Researcher: The target is an oxidoreductase from Pseudomonadota, probably involved in sulfite reduction: MDKVIIDGAIVDNLWRRLEGESLENALPEGKIIVPLAYWQANRDTLIARGEVAVWLAPGEEPRDLEDDLQQLPLIAIHFPAFKDGRGYSYARELRTRYGFKGEIRATGDVLRDQLFYLQRCGFNAFEIRSDRSIEDALAGLKDFTVSYQGDVMDPRPIYRRA

The starting nanobody, numbered sequentially along its chain, is: DVQLVESGGGLVQAGGSLRLSCAASGFTSSSPFEYWGRQAPGKGREWVSGIFLDFNELAYASSVKGRFTISRDNAKNTLYLQMNNLKPEDTALYYCVKLTFEYDEDTGILDAHIYWGQGTQVTVSS

The predicted pose of the binder on its target:
């Protein structure tokens, strides 16, 4: 069973991501994550089915899901390379602009030292590269403290925390 | 041309102090998210300390809390890491990372860009 980090814990990955030819067949039972275009084409059927989430390929934008956010328990965002910053802005917009309260999941080329920043942008779930230790990644994510430094930053509370 | 240049590394005895600098040039907007990472010999990259300007927060890895202080000079667009009471396990290549957000007028999308510096070596002798 694949593992994923959700809300600071390593858990079984209960969601199956579908793409390409797997979408031409009958959908498997259980929790599935479908591409944006498939969701848009099959919206009413997928809402009635339940247990459906959407994943955004590189360049696909959260604004295309604005009207569907109440229907979605999870949005997955794919990073094609660790240097690609677009997913950071998508998560930030989902949390601050659209008020999305479901799971935001980082997938693809995600590195250990980026997890904390991804979390601060709004991600709460992380699929770690298969060539990396998920236990080591979680340890890095949990091993920090947060404080205010009044002489460096404005001490007033931040309203846009994700 | 966007650049991040680290400086201030060197050889220091255990218990000593160093101040690292990360000078940013070529940036047209402020960065809400900046951090220091490090990579020790034979180990993976490790997050050390960061500034989250949108949240008015500073953050530290527990291994450096109370010993390291992150700050920045906005006029010079320079990020600092004051490292006190250095230990041999702090030996690493220290690098800075800057995440920027820019509104793309052509697409109407908020774009994000990540920049890494090349790093500055810190070696702590016992």
């Amino acid at each position: 069973m694949d593992k994923v980090i959700i809300d600071g814990a390593i858990v079984d990955n209960l969601w199956r991501r579908l793409e390409g030819e797997s979408l031409e067949n009958a959908l498997p039972e259980g929790k599935i994550i479908v591409p944006l275009a498939y969701w848009q084409a099959n919206r009413d059927t997928l809402i009635a089915r339940g247990e459906v989430a959407v994943w955004l390929a590189p360049g696909e934008e959260p604004r295309d899901l604005e009207d569907d956010l109440q229907q979605l328990p999870l949005i997955a965002i794919h990073f094609p390379a660790f240097k690609d910053g677009r997913g950071y802005s998508y998560a930030r917009e989902l949390r601050t602009r659209y008020g999305f309260k479901g799971e935001i999941r980082a997938t693809g080329d995600v590195l250990r030292d980026q997890l904390f920043y991804l979390q601060r942008c709004g991600f709460n779930a992380f699929e770690i590269r298969s060539d990396r230790s998920i236990e080591d990644a979680l340890a890095g994510l949990k091993d920090f403290t947060v404080s205010y430094q009044g002489d460096v930053m404005d001490p007033r509370p931040i309203y846009r925390r994700a | 041309d966007v650049q991040l240049v680290e400086s201030g590394g060197g050889l220091v005895q255990a218990g000593g102090s160093l101040r690292l600098s990360c000078a940013a040039s070529g940036f047209t907007s402020s960065s809400p998210f900046e951090y220091w990472g490090r990579q020790a010999p034979g180990k993976g990259r490790e997050w050390v300390s960061g500034i989250f300007l949108d949240f008015n927060e500073l953050a530290y890895a527990s291994s450096v809390k109370g010993r390291f202080t992150i700050s920045r000079d906005n006029a010079k667009n320079t990020l600092y890491l004051q490292m006190n009471n250095l230990k041999p396990e702090d030996t690493a290549l220290y690098y800075c990372v800057k995440l920027t957000f820019e509104y793309d007028e052509d697409t109407g999308i908020l774009d994000a860009h990540i920049y890494w510096g090349q790093g500055t070596q810190v070696t702590v002798s016992s």

Modeller: All structures and binding outcomes here are computed predictions, not measurements.

Researcher: What happens to binding if we change the binder's phenylalanine 101 to methionine and histidine 113 to aspartate, both in CDR3? Phe101 rests against the target's Tyr88, Ser89 and Arg92, while His113 has no stable partner.

Modeller: It is predicted to improve, so both changes carry forward. The pose shifts: Met101 meets the target's Tyr88 and Tyr159, Asp113 grazes its Lys83, and the binder's Phe55 gains target Arg92. A flexible hydrophobic chain and an acid near lysine may both help, but their effects can't be separated.

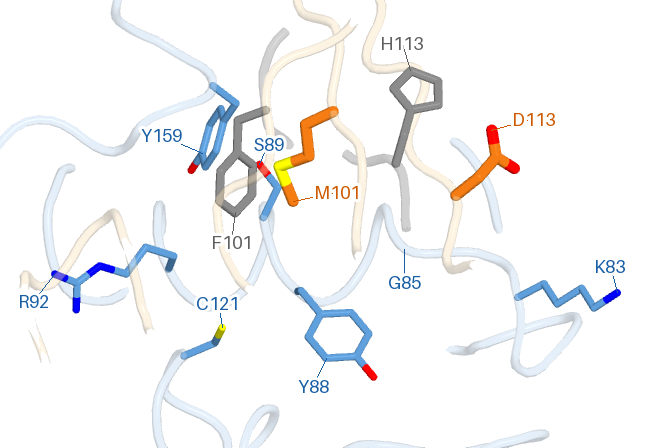
Phenylalanine 101 to methionine and histidine 113 to aspartate, old side chains gray and new orange, with target Lys83, Tyr88 and Tyr159 in blue. Dashes in these pictures mark polar contacts in a single prediction; the discussion ignores those that don't recur across predictions.

Researcher: In CDR2, Phe55 lies against the target's Arg92 and Arg120. Does phenylalanine 55 to valine weaken or strengthen binding?

Modeller: It weakens predicted binding relative to the best design so far, and no reliable pose emerges. Valine probably can't replace the broad aromatic face that suits arginines.

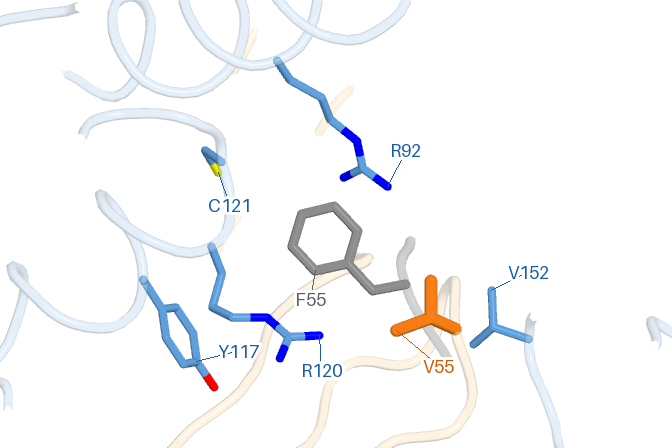
Phenylalanine 55 to valine, near target Arg92 and Arg120.

Researcher: Is binding worse or better with glutamate 57 to serine and tyrosine 103 to tryptophan? CDR2's Glu57 makes a salt bridge with target Arg120, touches Val146 and hydrogen-bonds to Tyr148. CDR3's Tyr103 brushes target Tyr159.

Modeller: Worse, by prediction. Ser57 hydrogen-bonds to Arg120 and still touches Tyr148, while Trp103 finds no lasting contact. Losing the charge pair may be the cost, though either change could contribute.

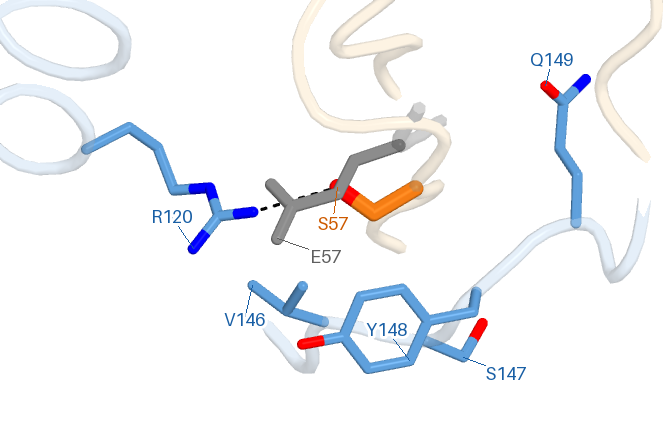
Glutamate 57 to serine, near target Arg120, Val146 and Tyr148.

Researcher: How do glutamate 57 to tyrosine and aspartate 113 to isoleucine look? These binder acids sit at the target's Arg120 and, marginally, Lys83.

Modeller: Poor: predicted binding deteriorates sharply, and the variant can't be placed with confidence. Removing acids that face basic residues is a plausible cause.

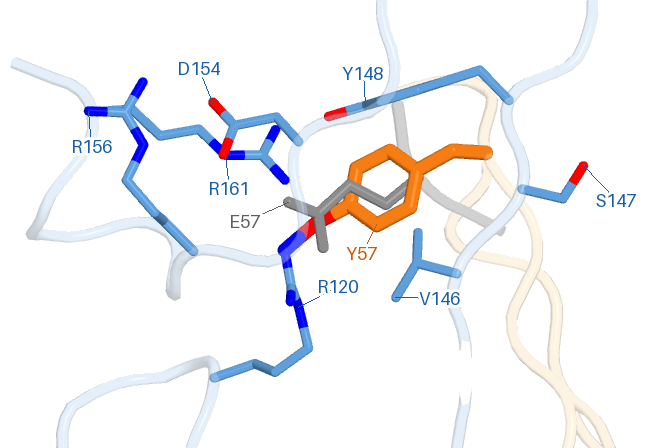
Glutamate 57 to tyrosine, near target Arg120 and Tyr148.

Researcher: In CDR3, Leu99 touches target Tyr117, and Met101 touches Tyr88 and Tyr159. With leucine 99 to threonine and methionine 101 to leucine, does the variant bind less well than the best design so far?

Modeller: Yes, it is expected to bind less well. Thr99 loses its contact, while Leu101 keeps Tyr88 and trades Tyr159 for the target's Ile158. Threonine may be too short and polar, but the changes aren't isolated.

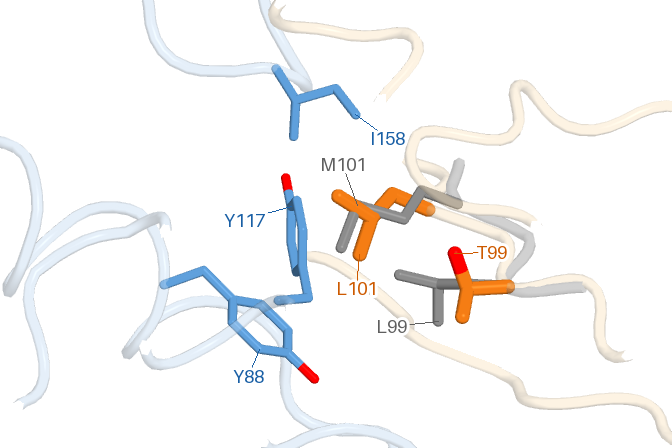
Leucine 99 to threonine and methionine 101 to leucine, near target Tyr88, Tyr117 and Ile158.

Researcher: What happens with serine 31 to phenylalanine in CDR1 and isoleucine 114 to tryptophan in CDR3? Ser31 skims the target's Ile158, and Ile114 its Phe82 and Gln114.

Modeller: Predicted binding improves, and both changes are kept. Phe31 still only skims Ile158, whereas Trp114 settles against the target's Phe82, Gln114 and Tyr117. The binder's Tyr35 loses a hydrogen bond, but its Ala112 gains target Tyr88. The large ring may fill an aromatic patch, though Phe31 could share the credit.

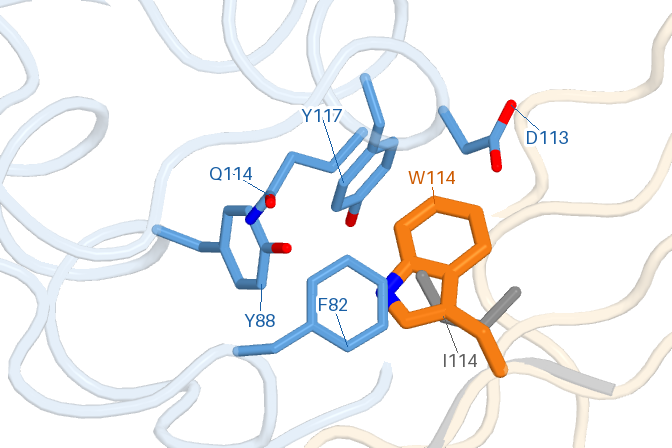
Isoleucine 114 to tryptophan, near target Phe82, Gln114 and Tyr117.

Researcher: Do phenylalanine 31 to tryptophan and alanine 112 to tyrosine weaken or strengthen binding? Phe31 has that faint Ile158 contact. CDR3's Ala112 touches target Tyr88 and makes a backbone hydrogen bond with Lys83.

Modeller: They greatly weaken it in the prediction. Trp31 has no consistent contact. Tyr112 keeps the old contacts and adds the target's Gly85 and Tyr117, but the binder's Met101 loses Tyr88. The added bulk may displace useful neighbours.

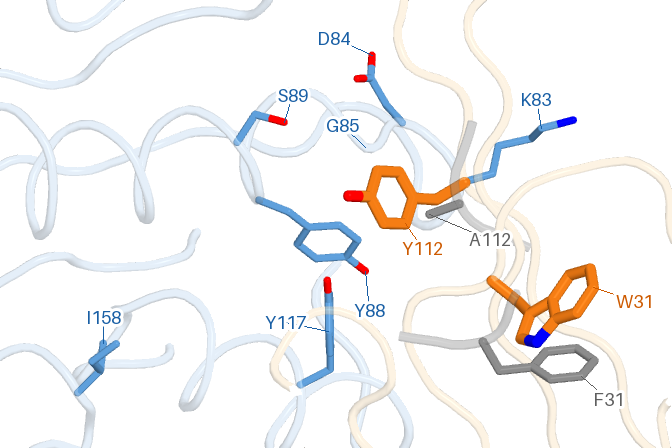
Phenylalanine 31 to tryptophan and alanine 112 to tyrosine, near target Lys83, Tyr88 and Ile158.

Researcher: Is binding worse or better with alanine 59 to aspartate and aspartate 113 to isoleucine? CDR2's Ala59 lightly touches target Thr145 and Val146, and the binder's Asp113 now forms a salt bridge with target Lys83.

Modeller: Far worse, as modelled. Asp59 hydrogen-bonds to Thr145 and touches target Tyr148, but Ile113 has no partner. The pose moves, and the binder's Tyr60 loses its backbone bond to Thr145. Disturbed strand pairing and the missing salt bridge could both matter.

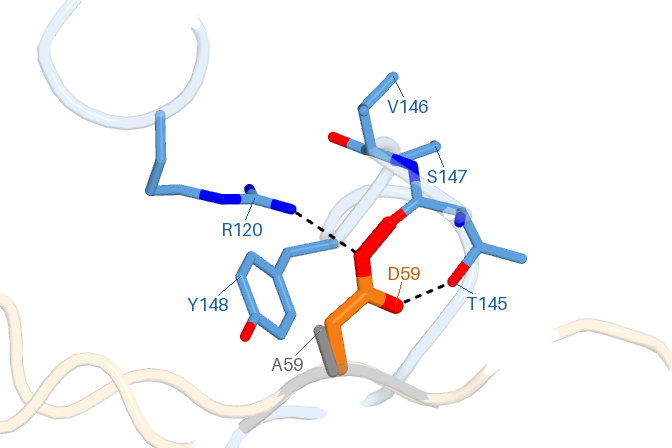
Alanine 59 to aspartate, near target Thr145, Val146 and Tyr148.

Researcher: How does glutamate 57 to lysine look on its own? Glu57 still pairs with target Arg120 and touches Val146 and Tyr148.

Modeller: Poor, with a steep predicted decline and no dependable pose. Reversing the charge probably turns attraction to Arg120 into repulsion.

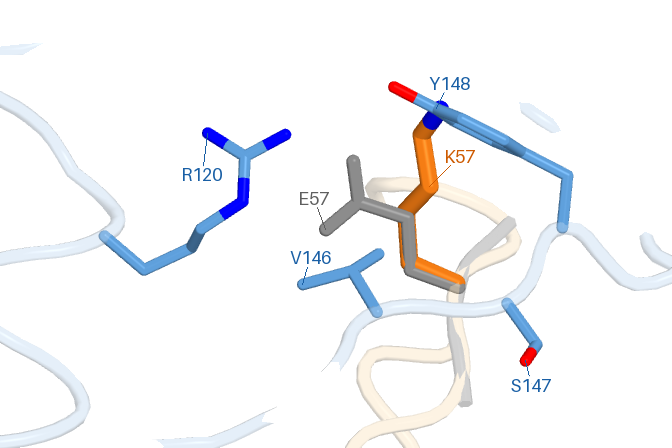
Glutamate 57 to lysine, near target Arg120, Val146 and Tyr148.

Researcher: CDR1's Phe33 contacts target Phe116 and Tyr117. CDR2's Asp54 forms a salt bridge with target Arg92 and a hydrogen bond with Tyr117. With phenylalanine 33 to isoleucine and aspartate 54 to arginine, does the variant bind less well?

Modeller: Yes, much less well by prediction, and its placement is uncertain. Lost aromatic packing or a positive charge beside Arg92 could each be responsible.

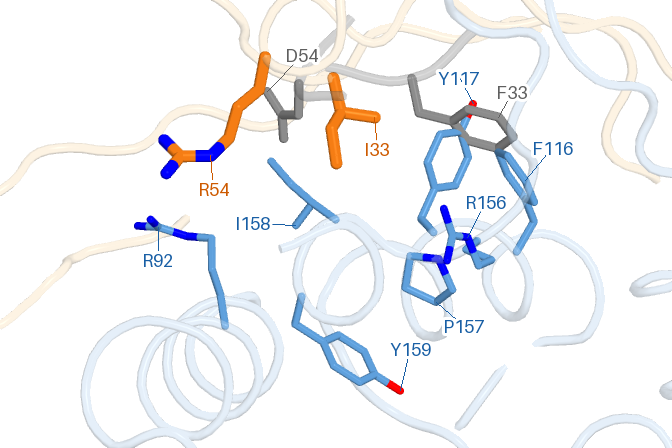
Phenylalanine 33 to isoleucine and aspartate 54 to arginine, near target Arg92, Phe116 and Tyr117.

Researcher: What happens if we change glutamate 57 to histidine, at that salt bridge with target Arg120?

Modeller: Predicted binding gets much weaker. His57 touches and hydrogen-bonds to Arg120 but loses the target's Val146 and Tyr148. Together with serine, tyrosine and lysine, this suggests the position needs negative charge.

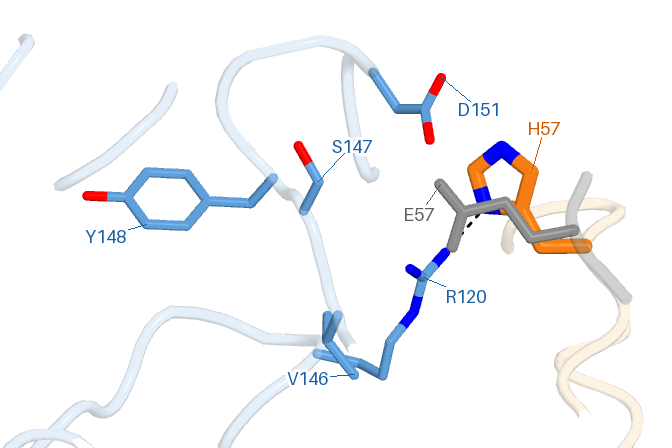
Glutamate 57 to histidine, near target Arg120, Val146 and Tyr148.

Researcher: Do asparagine 56 to threonine and alanine 112 to tyrosine weaken or strengthen binding? CDR2's Asn56 bonds through its backbone to target Gln149 and touches Met153. Ala112 sits by target Lys83 and Tyr88.

Modeller: They are predicted to weaken it greatly, leaving no trustworthy pose. Both variants with Tyr112 fare badly, which hints at crowding, but each carries another change.

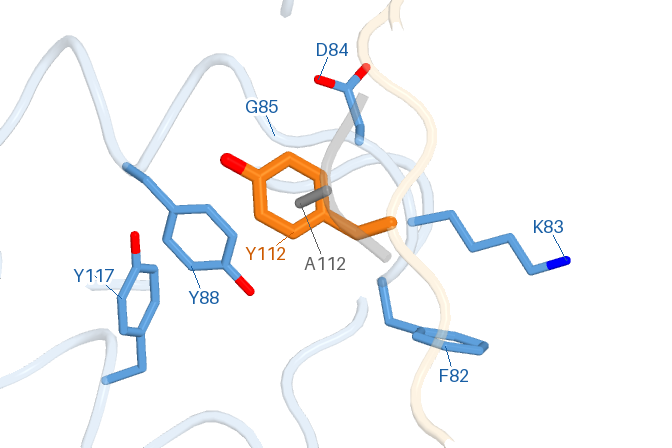
Alanine 112 to tyrosine, near target Lys83 and Tyr88.

Researcher: CDR3's Asp111 only brushes target Lys83. Is binding worse or better with aspartate 111 to leucine?

Modeller: Better, in the prediction, making this the best design so far. Leu111 just grazes the target's Lys83 and Gly85, while the binder's Tyr103 gains target Arg160. These contacts don't really explain the gain, though the loop may settle differently.

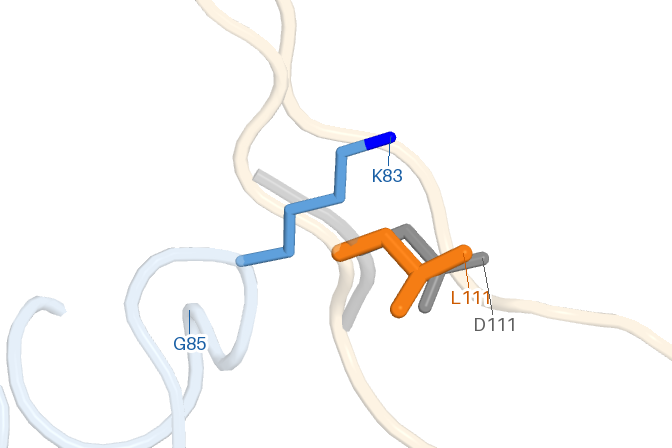
Aspartate 111 to leucine, near target Lys83 and Gly85.

Researcher: How do tyrosine 35 to isoleucine and aspartate 54 to glutamine look? CDR1's Tyr35 skims the target's Asp113, and Asp54 engages its Arg92, Tyr117 and Ile158.

Modeller: Unremarkable: predicted binding is about unchanged, and neither is kept. Ile35 meets target Phe116, while Gln54 retains only the Tyr117 hydrogen bond. Either the Arg92 salt bridge is dispensable or the new hydrophobic contact offsets its loss.

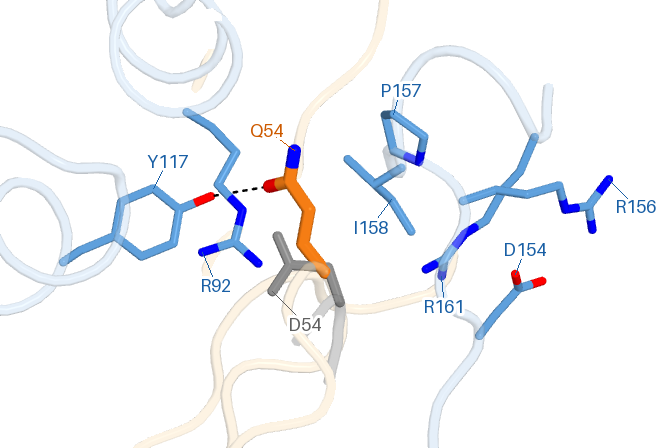
Aspartate 54 to glutamine, near target Arg92, Tyr117 and Ile158.

Researcher: Met101 now lies against target Tyr88 and Tyr117. Does the methionine 101 to arginine variant bind less well?

Modeller: Yes, predicted binding is lower. Arg101 keeps Tyr88 and hydrogen-bonds to the target's Ser89 and Gly85 backbone, but loses Tyr117. This aromatic patch seems to prefer an uncharged chain.

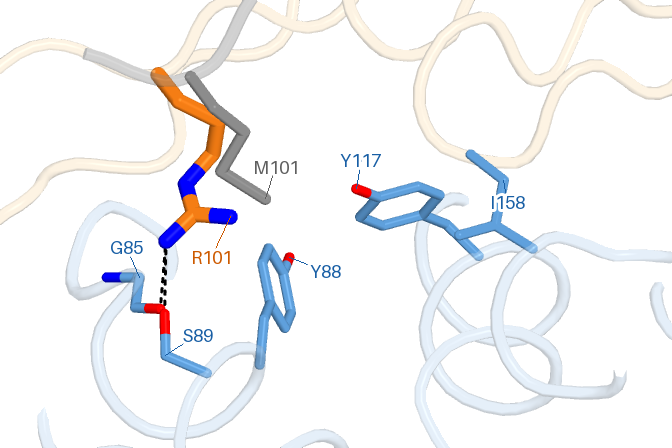
Methionine 101 to arginine, near target Gly85, Tyr88, Ser89 and Tyr117.

Researcher: Which design is best overall?

Modeller: The one carrying Phe31, Met101, Leu111, Asp113 and Trp114. It is predicted to bind far better than the start, with moderate confidence in its interface: DVQLVESGGGLVQAGGSLRLSCAASGFTSSFPFEYWGRQAPGKGREWVSGIFLDFNELAYASSVKGRFTISRDNAKNTLYLQMNNLKPEDTALYYCVKLTMEYDEDTGILLADWYWGQGTQVTVSS

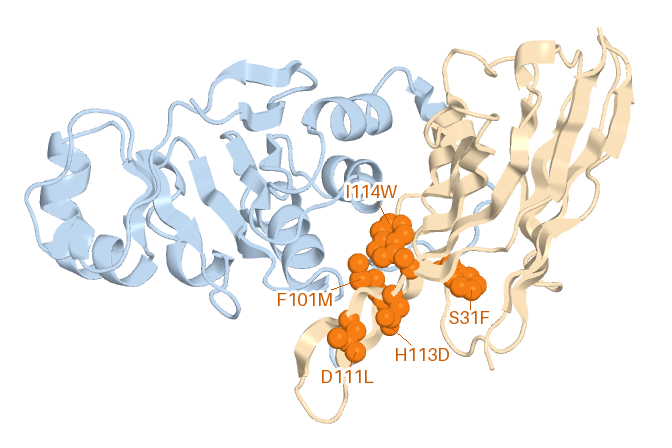
The final complex, target pale blue and binder pale orange, with changed side chains as orange spheres.

Researcher: What does this target want from a binder?

Modeller: The predictions favor acids facing its basic residues, above all Glu57 at target Arg120 and, less certainly, Asp113 at target Lys83. Position 54 accepts neutral glutamine, at least alongside Ile35.

They also favor aromatic or hydrophobic side chains. The binder's Phe55 covers the target's Arg92 and Arg120, while Phe33, Trp47, Phe52, Leu99, Met101 and Trp114 cover the surface around target Phe82, Tyr88, Phe116 and Tyr117. Binder residues 56, 58, 60 and 62 pair through their backbones with the target's 143–149 stretch, and leucine is preferred to aspartate at binder position 111.

Avoid replacing Glu57, shrinking Phe55 or putting positive charge at 101. Evidence from paired changes also cautions against arginine at 54, aspartate at 59, bulk at 112 and isoleucine at 113.